Q: What chemical problem does this site on the Legionellales N-acetyltransferase pose for a binder?

A: It mixes a glutamate-rich helix, strands bearing histidines and charged side chains, and loops with hydrophobic and aromatic residues. A binder has to cover the nonpolar surface without leaving buried polar groups unpartnered. All structures and binding outcomes here are computed predictions, not laboratory measurements.

Q: The target sequence is: MKTLPPFPVLTINERISLREHAPTDAEAFFNYYTHPKVTEFNIAAPTPKTLQEAKEEVMYCRSLYYQRQGIYWAICEQSNPVMIGAIGIHLRSQHHGEIHYDLDVNYWNHGIMTQAMEIAITYCFEQMNLTTLEARTLKANIASIRILEKLGFQHDHCIEKYTSYTGQQYTIEVYQLHHE

The starting design, a 94-residue minibinder, is: MDYYEEIFKYLSSYEERKKRFLDPINKKDEKTRQKIYEQVIDFAPEEYREEFRKLIKNGGTIEDFDKAYNENEESRRIVNLFLIFMNMFLRRQV

The two are predicted to dock like this:
């Protein structure tokens, strides 16, 4: 296996950093990710019900980099090591990734997610040689769509009859961002 | 290091993960259950998809998963990975 470079820690001005997940992030993740507003549009899986379940998800996200299957960053404020959100990229192919993101509701409406995603997207295009990023959301998730549009994502197509883990069907809106 | 060796240190028991992920889906009819599992497989890295399809080809029932989990080390690893991808895929978007 080729040697991977050190995990890329990305700093956004003086306020926000994107860093590698640690097992101790599980508590912060558990606390903010179980908030109803954070998970309102999360049809894909039940939220973690225990700290152990949260830790499993954190450690899976961390492992993607070492498996060369993507990368997840924990979002933190510069002066505070406590995780407040996440940005992840799952590689779909050599040049195509799917972006995932979430943020503690207490940090909404301060431009944090947009700034964090700008830096992560730049890393994807410049350092990971991706040419396309894809994001999936529900039409009702206005906040997510607003962020995607600010970042230059454009609606590409939808996936009809996506079946949630509860068996309910949804239309998934697929947005894409391209880099030359 | 193994792709998933680090995460395996943190897995809850198979019985707990079965209750969390498989039991709710097993309550659905076979068509719905197969659709959900195929969506997980489409999310997973290509190298695992064939083994995952084998896991669900006879319906993807609890009995199918239990048999695979108890058959041998490699089959158990495939079940563990499927549940991990099921967790991640089903959690993070939309």
């Amino acid at each position: 296996m080729k040697t991977l470079p050190p995990f890329p820690v990305l700093t956004i001005n003086e306020r926000i950093s994107l860093r590698e997940h640690a097992p101790t992030d599980a508590e912060a993740f558990f606390n903010y990710y179980t908030h109803p507003k954070v998970t309102e549009f999360n049809i894909a899986a039940p939220t973690p019900k225990t700290l152990q379940e949260a830790k499993e998800e954190v450690m899976y996200c961390r492992s993607l980099y070492y498996q060369r299957q993507g990368i997840y960053w924990a979002i933190c404020e510069q002066s505070n090591p406590v995780m407040i959100g996440a940005i992840g990229i799952h590689l779909r192919s050599q040049h195509h990734g799917e972006i995932h993101y979430d943020l503690d509701v207490n940090y909404w409406n301060h431009g944090i997610m947009t700034q964090a995603m700008e830096i992560a997207i730049t890393y994807c295009f410049e350092q990971m040689n991706l040419t396309t990023l894809e994001a999936r959301t529900l039409k009702a998730n206005i906040a997510s769509i607003r962020i995607l549009e600010k970042l230059g994502f454009q609606h590409d197509h939808c996936i009809e009859k996506y079946t949630s883990y509860t068996g309910q069907q949804y239309t998934i809106e697929v947005y894409q961002l391209h880099h030359e | 290091m193994d792709y998933y060796e680090e995460i395996f240190k943190y897995l809850s028991s198979y019985e707990e993960r079965k209750k969390r992920f498989l039991d709710p889906i097993n309550k659905k009819d076979e068509k719905t259950r197969q659709k959900i599992y195929e969506q997980v497989i489409d999310f997973a890295p290509e190298e695992y998809r064939e083994e995952f399809r084998k896991l669900i080809k006879n319906g993807g029932t609890i009995e199918d998963f239990d048999k695979a989990y108890n058959e041998n080390e490699e089959s158990r690893r495939i079940v563990n990975l499927f549940l991990i991808f099921m967790n991640m895929f089903l959690r993070r978007q939309v």

Each round is compared with the best design so far, the reference. What comes of the binder swap p.Phe43Tyr, in helix 3?

A: It is computed to be favorable and becomes the reference. Phenylalanine already rests against target His90, with a backbone hydrogen bond to target Arg92. Tyrosine keeps both and adds hydrogen bonds to target Glu98 and His100, so its hydroxyl appears to suit this polar patch.

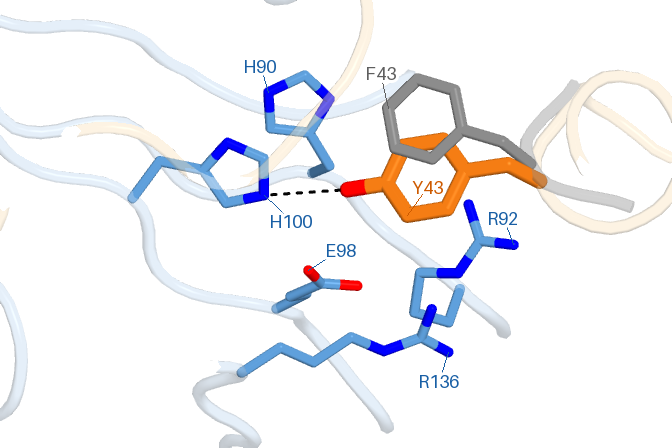
The p.Phe43Tyr swap, with the old side chain gray, the new one orange, and target residues including His90, Glu98 and His100 blue. Here and below, any dashes link polar atoms that lie close in one sampled model; the text goes by what most predictions agree on, which may be fewer bonds.

Q: What about p.Ile84Ala, in helix 6?

A: That is computed to be neutral, so the reference stays. Alanine still touches target Tyr60, as isoleucine does, suggesting that isoleucine's extra carbons contribute little.

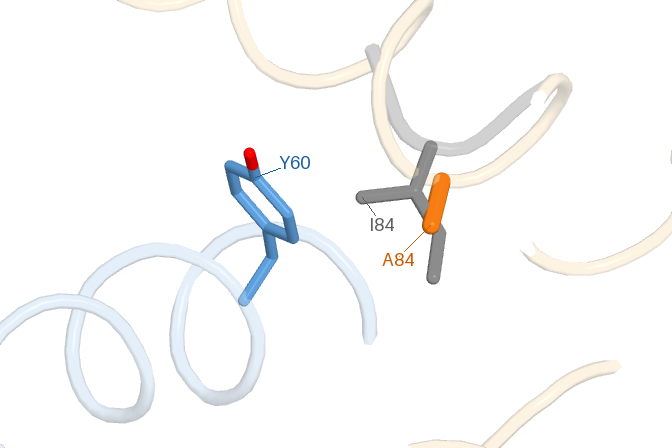
The p.Ile84Ala swap beside target Tyr60.

Q: And p.Arg91Ile with p.Val94Ile, in the binder's tail?

A: The pair is computed to be favorable, and both carry forward. Binder residue 91 gives up a salt bridge to target Glu57 and lies against target Arg136 instead. Binder Ile94 extends valine's contact with target Trp108 to Leu103, Met113 and Ile147. Fuller hydrophobic packing is a plausible reason, though neither swap can be credited alone.

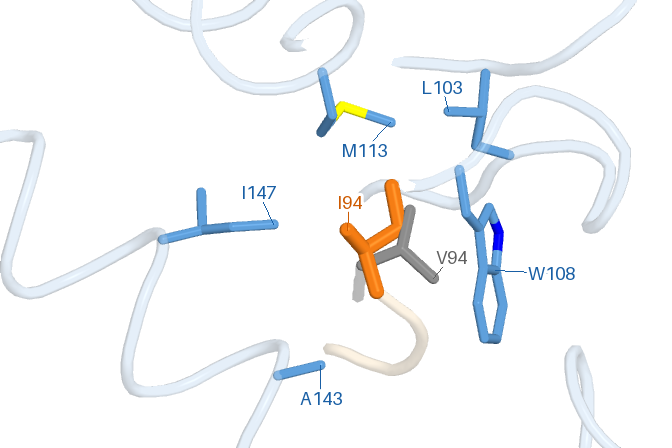
The p.Val94Ile swap among target Leu103, Trp108, Met113 and Ile147.

Q: What happens with p.Tyr43Phe?

A: The reversal is computed to be unfavorable, and the binder keeps Tyr43. Phenylalanine sits against target His90 and His100, but the hydrogen bonds to target Glu98 and His100 vanish. Since these side chains differ only by a hydroxyl, this supports the reading of the first round.

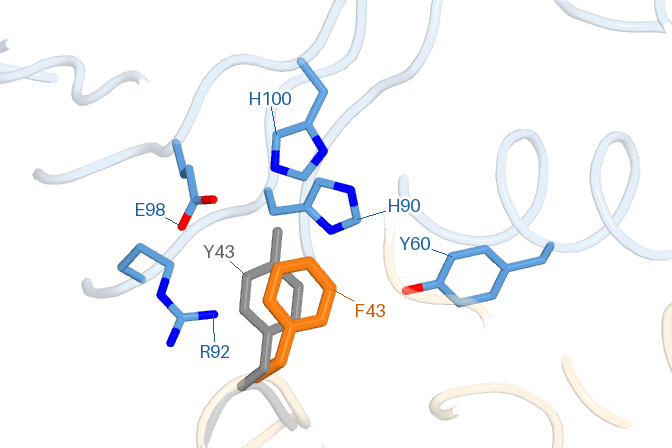
The p.Tyr43Phe swap near target His90, Glu98 and His100.

Q: How does p.Phe85Thr, in helix 6, fare?

A: It is computed to make little difference and is not kept. The ring leans on target Tyr60, which threonine only grazes. Elsewhere, binder Asp42 gains a salt bridge to target Arg92 while binder Tyr43 loses some hydrogen bonding, so gains and losses may cancel.

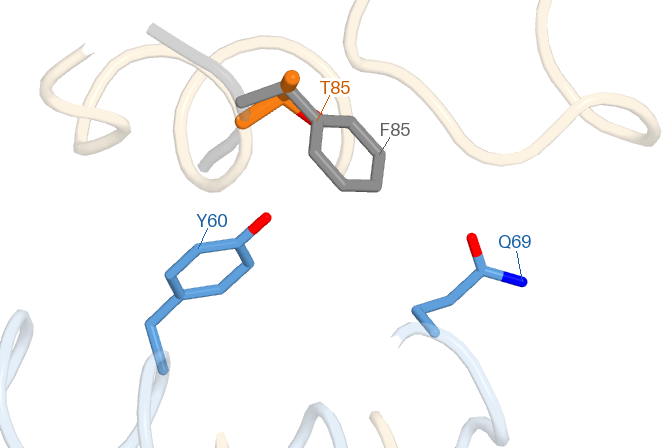
The p.Phe85Thr swap with target Tyr60 and Gln69.

Q: And p.Tyr48Phe, in helix 4?

A: This round is computed to be neutral, leaving the reference unchanged. Neither side chain has lasting contact with the target, which may be why this hydroxyl is dispensable.

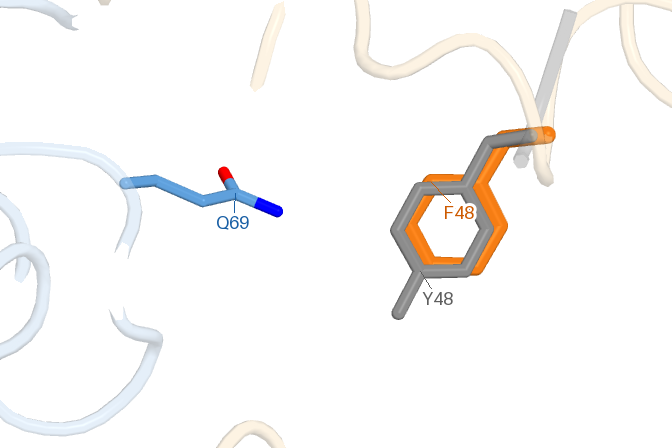
The p.Tyr48Phe swap, shown with target Gln69.

Q: What does p.Tyr3His do in helix 1?

A: Its effect is computed to be negligible, and tyrosine stays. Both rings lie against target Tyr66 and Gln67, so histidine seems able to provide similar packing.

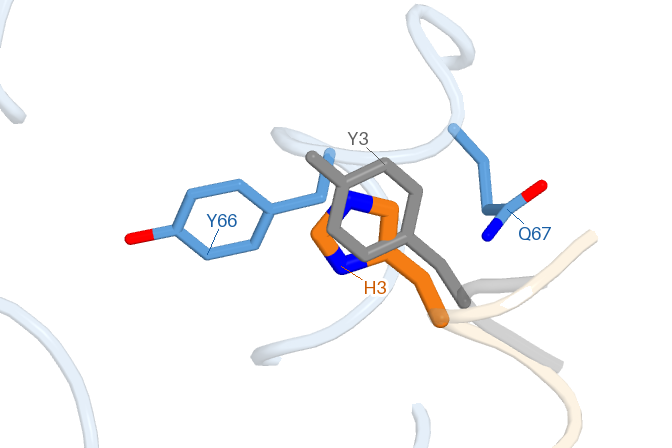
The p.Tyr3His swap beside target Tyr66 and Gln67.

Q: Suppose p.Tyr3Arg, p.Ile36Val, p.Ile91Ala and p.Arg92Gln come together?

A: The set is computed to be unfavorable and is dropped. Binder Arg3 loses tyrosine's hold on target Tyr66 and Gln67. In helix 3, binder Val36 keeps target Thr163 but no longer reaches Tyr165. In the tail, Ala91 still meets target Arg136, while binder residue 92 shifts from target Tyr33 to Asn42. Thinner packing may be the cost, but no single swap can be blamed.

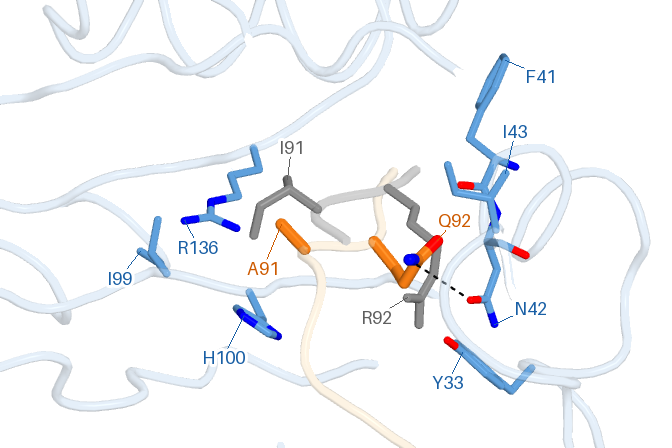
The p.Arg92Gln and p.Ile91Ala swaps near target Tyr33, Asn42 and Arg136.

Q: What about p.Tyr3Glu, p.Ile7Val, p.Tyr10His and p.Ile91Arg?

A: Together they are computed to be unfavorable, so the reference holds. In binder helix 1, Glu3 trades ring packing for a backbone hydrogen bond to target Gln67, Val7 only skims target Tyr60 and Ser63, and His10 lacks tyrosine's contacts with target Pro23 and Lys55. Binder Arg91 leaves target Arg136 and regains its salt bridge to Glu57. Polar gains apparently fail to repay the lost packing, although the swaps cannot be separated.

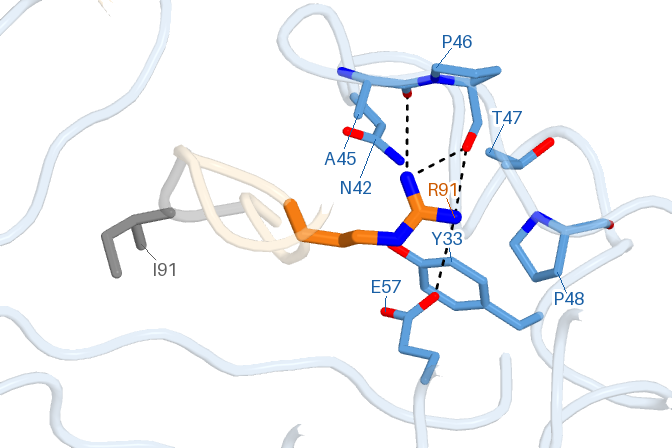
The p.Ile91Arg swap near target Tyr33, Asn42 and Glu57, with the old binder laid onto the new pose.

Q: How does p.Leu90Ile, in the tail, turn out?

A: It is computed to be neutral and is left behind. Isoleucine sits closer to target Ala44 and gains a backbone hydrogen bond to target His100. However, binder Tyr43 loses contact with target His90, and binder Pro45 with target Gln69, perhaps offsetting the gain.

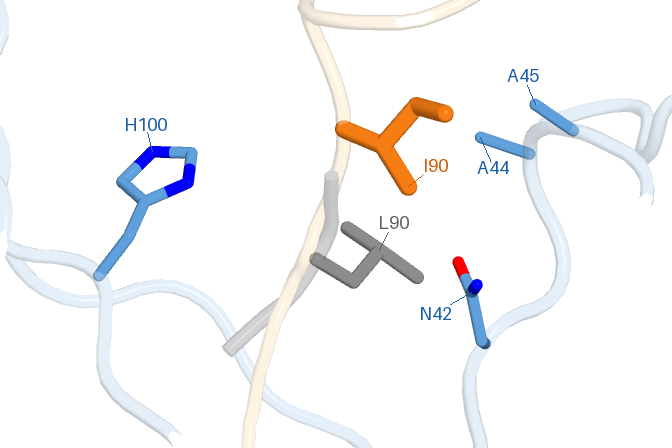
The p.Leu90Ile swap near target Ala44 and His100, with the old binder overlaid on the new pose.

Q: And p.Lys28Asn, in the loop after helix 2?

A: This one is computed to be favorable and joins the reference. Lysine rests on target Thr166 and hydrogen-bonds to its backbone, whereas asparagine merely brushes target Tyr165 through Gly167, so local contacts do not explain the result. Wider shifts may matter: binder Pro24 meets target Tyr165, binder Ile36 meets target Ser164, and target Glu56 exchanges hydrogen bonds with binder Ser12 for a salt bridge with binder Arg17.

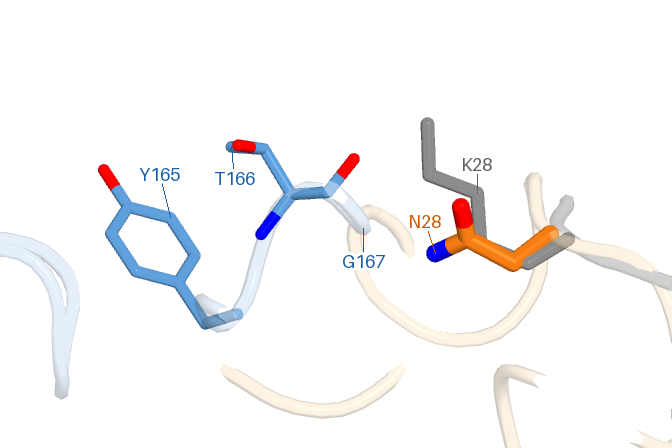
The p.Lys28Asn swap beside target Tyr165, Thr166 and Gly167.

Q: What follows from p.Tyr3Phe, p.Arg17Leu, p.Tyr43Phe and p.Met86Phe?

A: That combination is computed to be unfavorable, and none of it is kept. Binder Phe3 retains target Gln67 but loses Tyr66. In helix 2, Leu17 cannot form the salt bridge to target Glu56, and in helix 6, Phe86 stays as peripheral as methionine. Binder Phe43 again forfeits hydrogen bonds to target Glu98 and His100, a likely contributor given its earlier result alone.

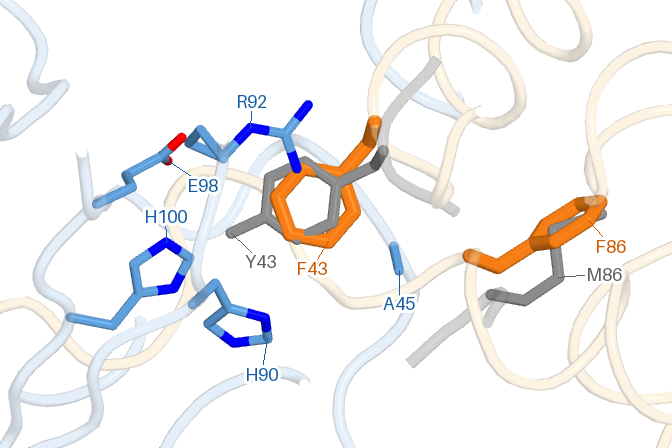
The p.Tyr43Phe and p.Met86Phe swaps with target Ala45, His90, Glu98 and His100.

Q: What about p.Arg20Asn, in helix 2?

A: Asparagine is computed to be unfavorable, so arginine remains. Binder Arg20 forms salt bridges with target Glu53 and Glu57 and hydrogen-bonds to the backbone of target Pro46. Asparagine loses these, though it still touches Pro46 and finds a hydrogen bond to target Lys49. This acidic patch seems to prefer a long, positive side chain.

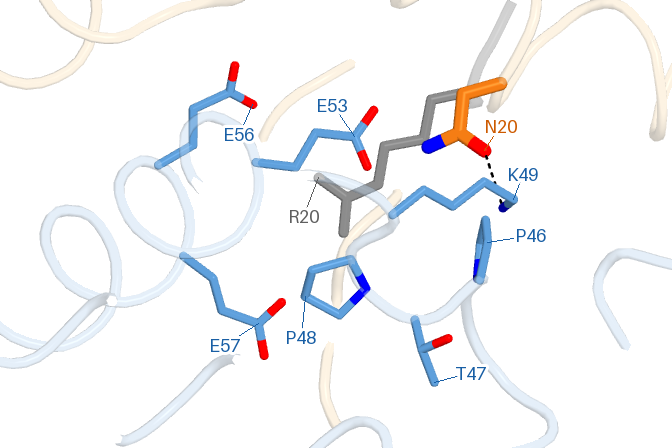
The p.Arg20Asn swap near target Pro46, Lys49, Glu53 and Glu57.

Q: And p.Leu90Phe?

A: The change is computed to be neutral, and the reference keeps leucine. Leucine touches target Ile43 and Arg136, while phenylalanine touches target Ile43, Ala44, Tyr162 and Ile172. The wider reach brings no predicted benefit, which the contacts leave unexplained.

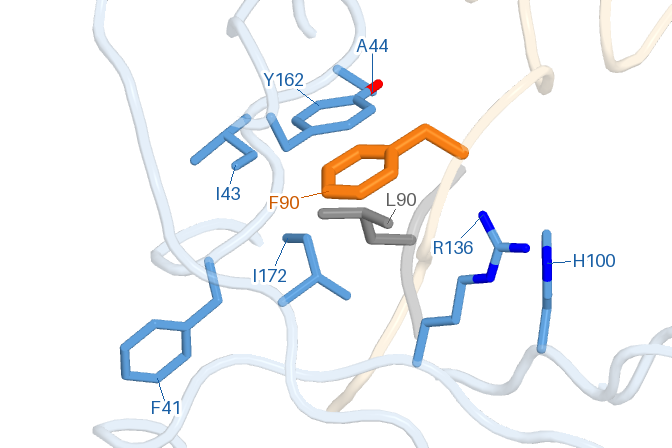
The p.Leu90Phe swap among target Ile43, Ala44, Tyr162 and Ile172.

Q: How do p.Tyr10Asn, p.Ile84Phe, p.Asn87Arg and p.Leu90Phe fare together?

A: They are computed to be favorable, and all enter the reference. Just past helix 6, binder Arg87 replaces a hydrogen bond to target Glu56 with salt bridges to Glu56 and Glu57. Binder Phe84 covers target Ser63 as well as Tyr60, and binder Phe90 lies among target Ala44, His100, Arg136 and Tyr162. Binder Asn10 keeps target Gln52 and Met59 but releases Pro23 and Lys55. Charge pairing is an appealing explanation, yet only p.Leu90Phe has been seen alone, and there it is neutral.

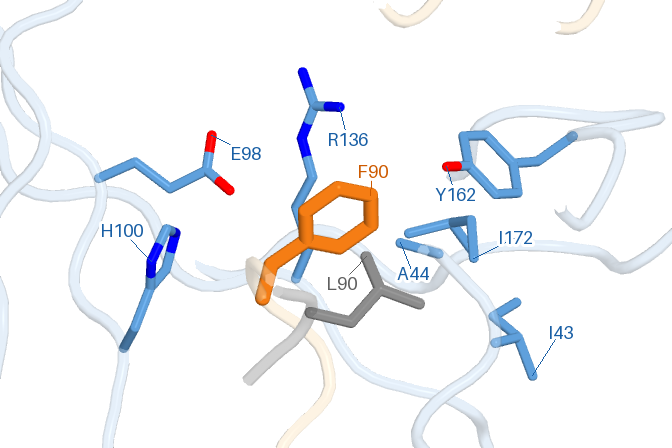
The p.Leu90Phe swap with target Ala44, His100, Arg136 and Tyr162.

Q: What comes of p.Phe89Leu with p.Ile94Leu, both in the tail?

A: The pair is computed to be about even with the reference and is not adopted. Binder Leu89 only brushes target His100, where phenylalanine packs. Binder Leu94, like isoleucine, nestles against target Tyr101, Met113 and Ile147, suggesting that this pocket accepts either shape.

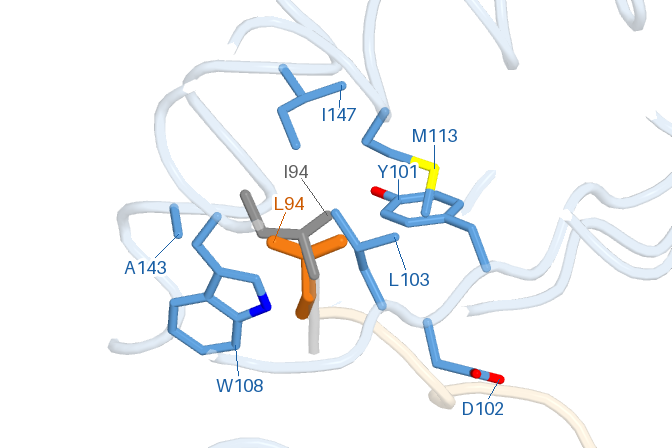
The p.Ile94Leu swap among target Tyr101, Trp108, Met113 and Ile147.

Q: Which design is best overall?

A: The one carrying p.Tyr10Asn, p.Lys28Asn, p.Phe43Tyr, p.Ile84Phe, p.Asn87Arg, p.Leu90Phe, p.Arg91Ile and p.Val94Ile. It is computed to be far more favorable than the start, with a confidently predicted interface.

Its sequence is: MDYYEEIFKNLSSYEERKKRFLDPINKNDEKTRQKIYEQVIDYAPEEYREEFRKLIKNGGTIEDFDKAYNENEESRRIVNLFLFFMRMFFIRQI

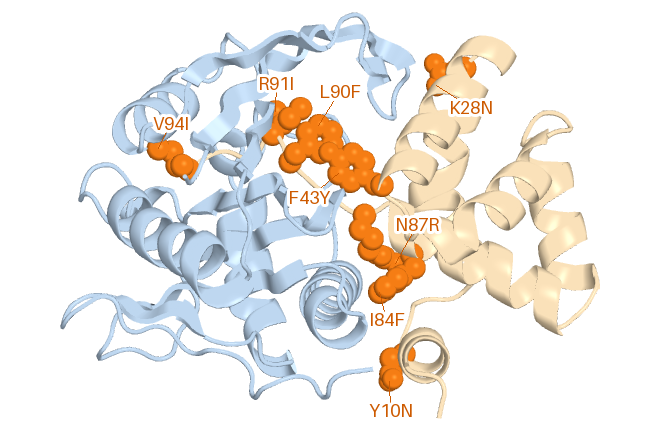
The whole final complex, with the target pale blue, the binder pale orange, and side chains that differ from the start as orange spheres.

Q: So what does this target want from a binder?

A: The predictions most clearly favor tyrosine at binder position 43, hydrogen-bonding to target Glu98, and arginine at 20, pairing with target Glu53 and Glu57. Asparagine at 28 is also favored over lysine, for unclear reasons.

Grouped swaps suggest arginine at binder position 87 against the same acidic helix, and a hydrophobic tail, with Ile91 beside target Arg136 and Leu138, and Ile94 against target Met113 and Ile147. They also hint at keeping a ring at binder position 3 and isoleucine at 36. Binder positions 48, 84, 85 and 90 appear more tolerant.

The predictions argue against removing the hydroxyl at 43, putting a short neutral residue at 20, or thinning the packing in several places at once.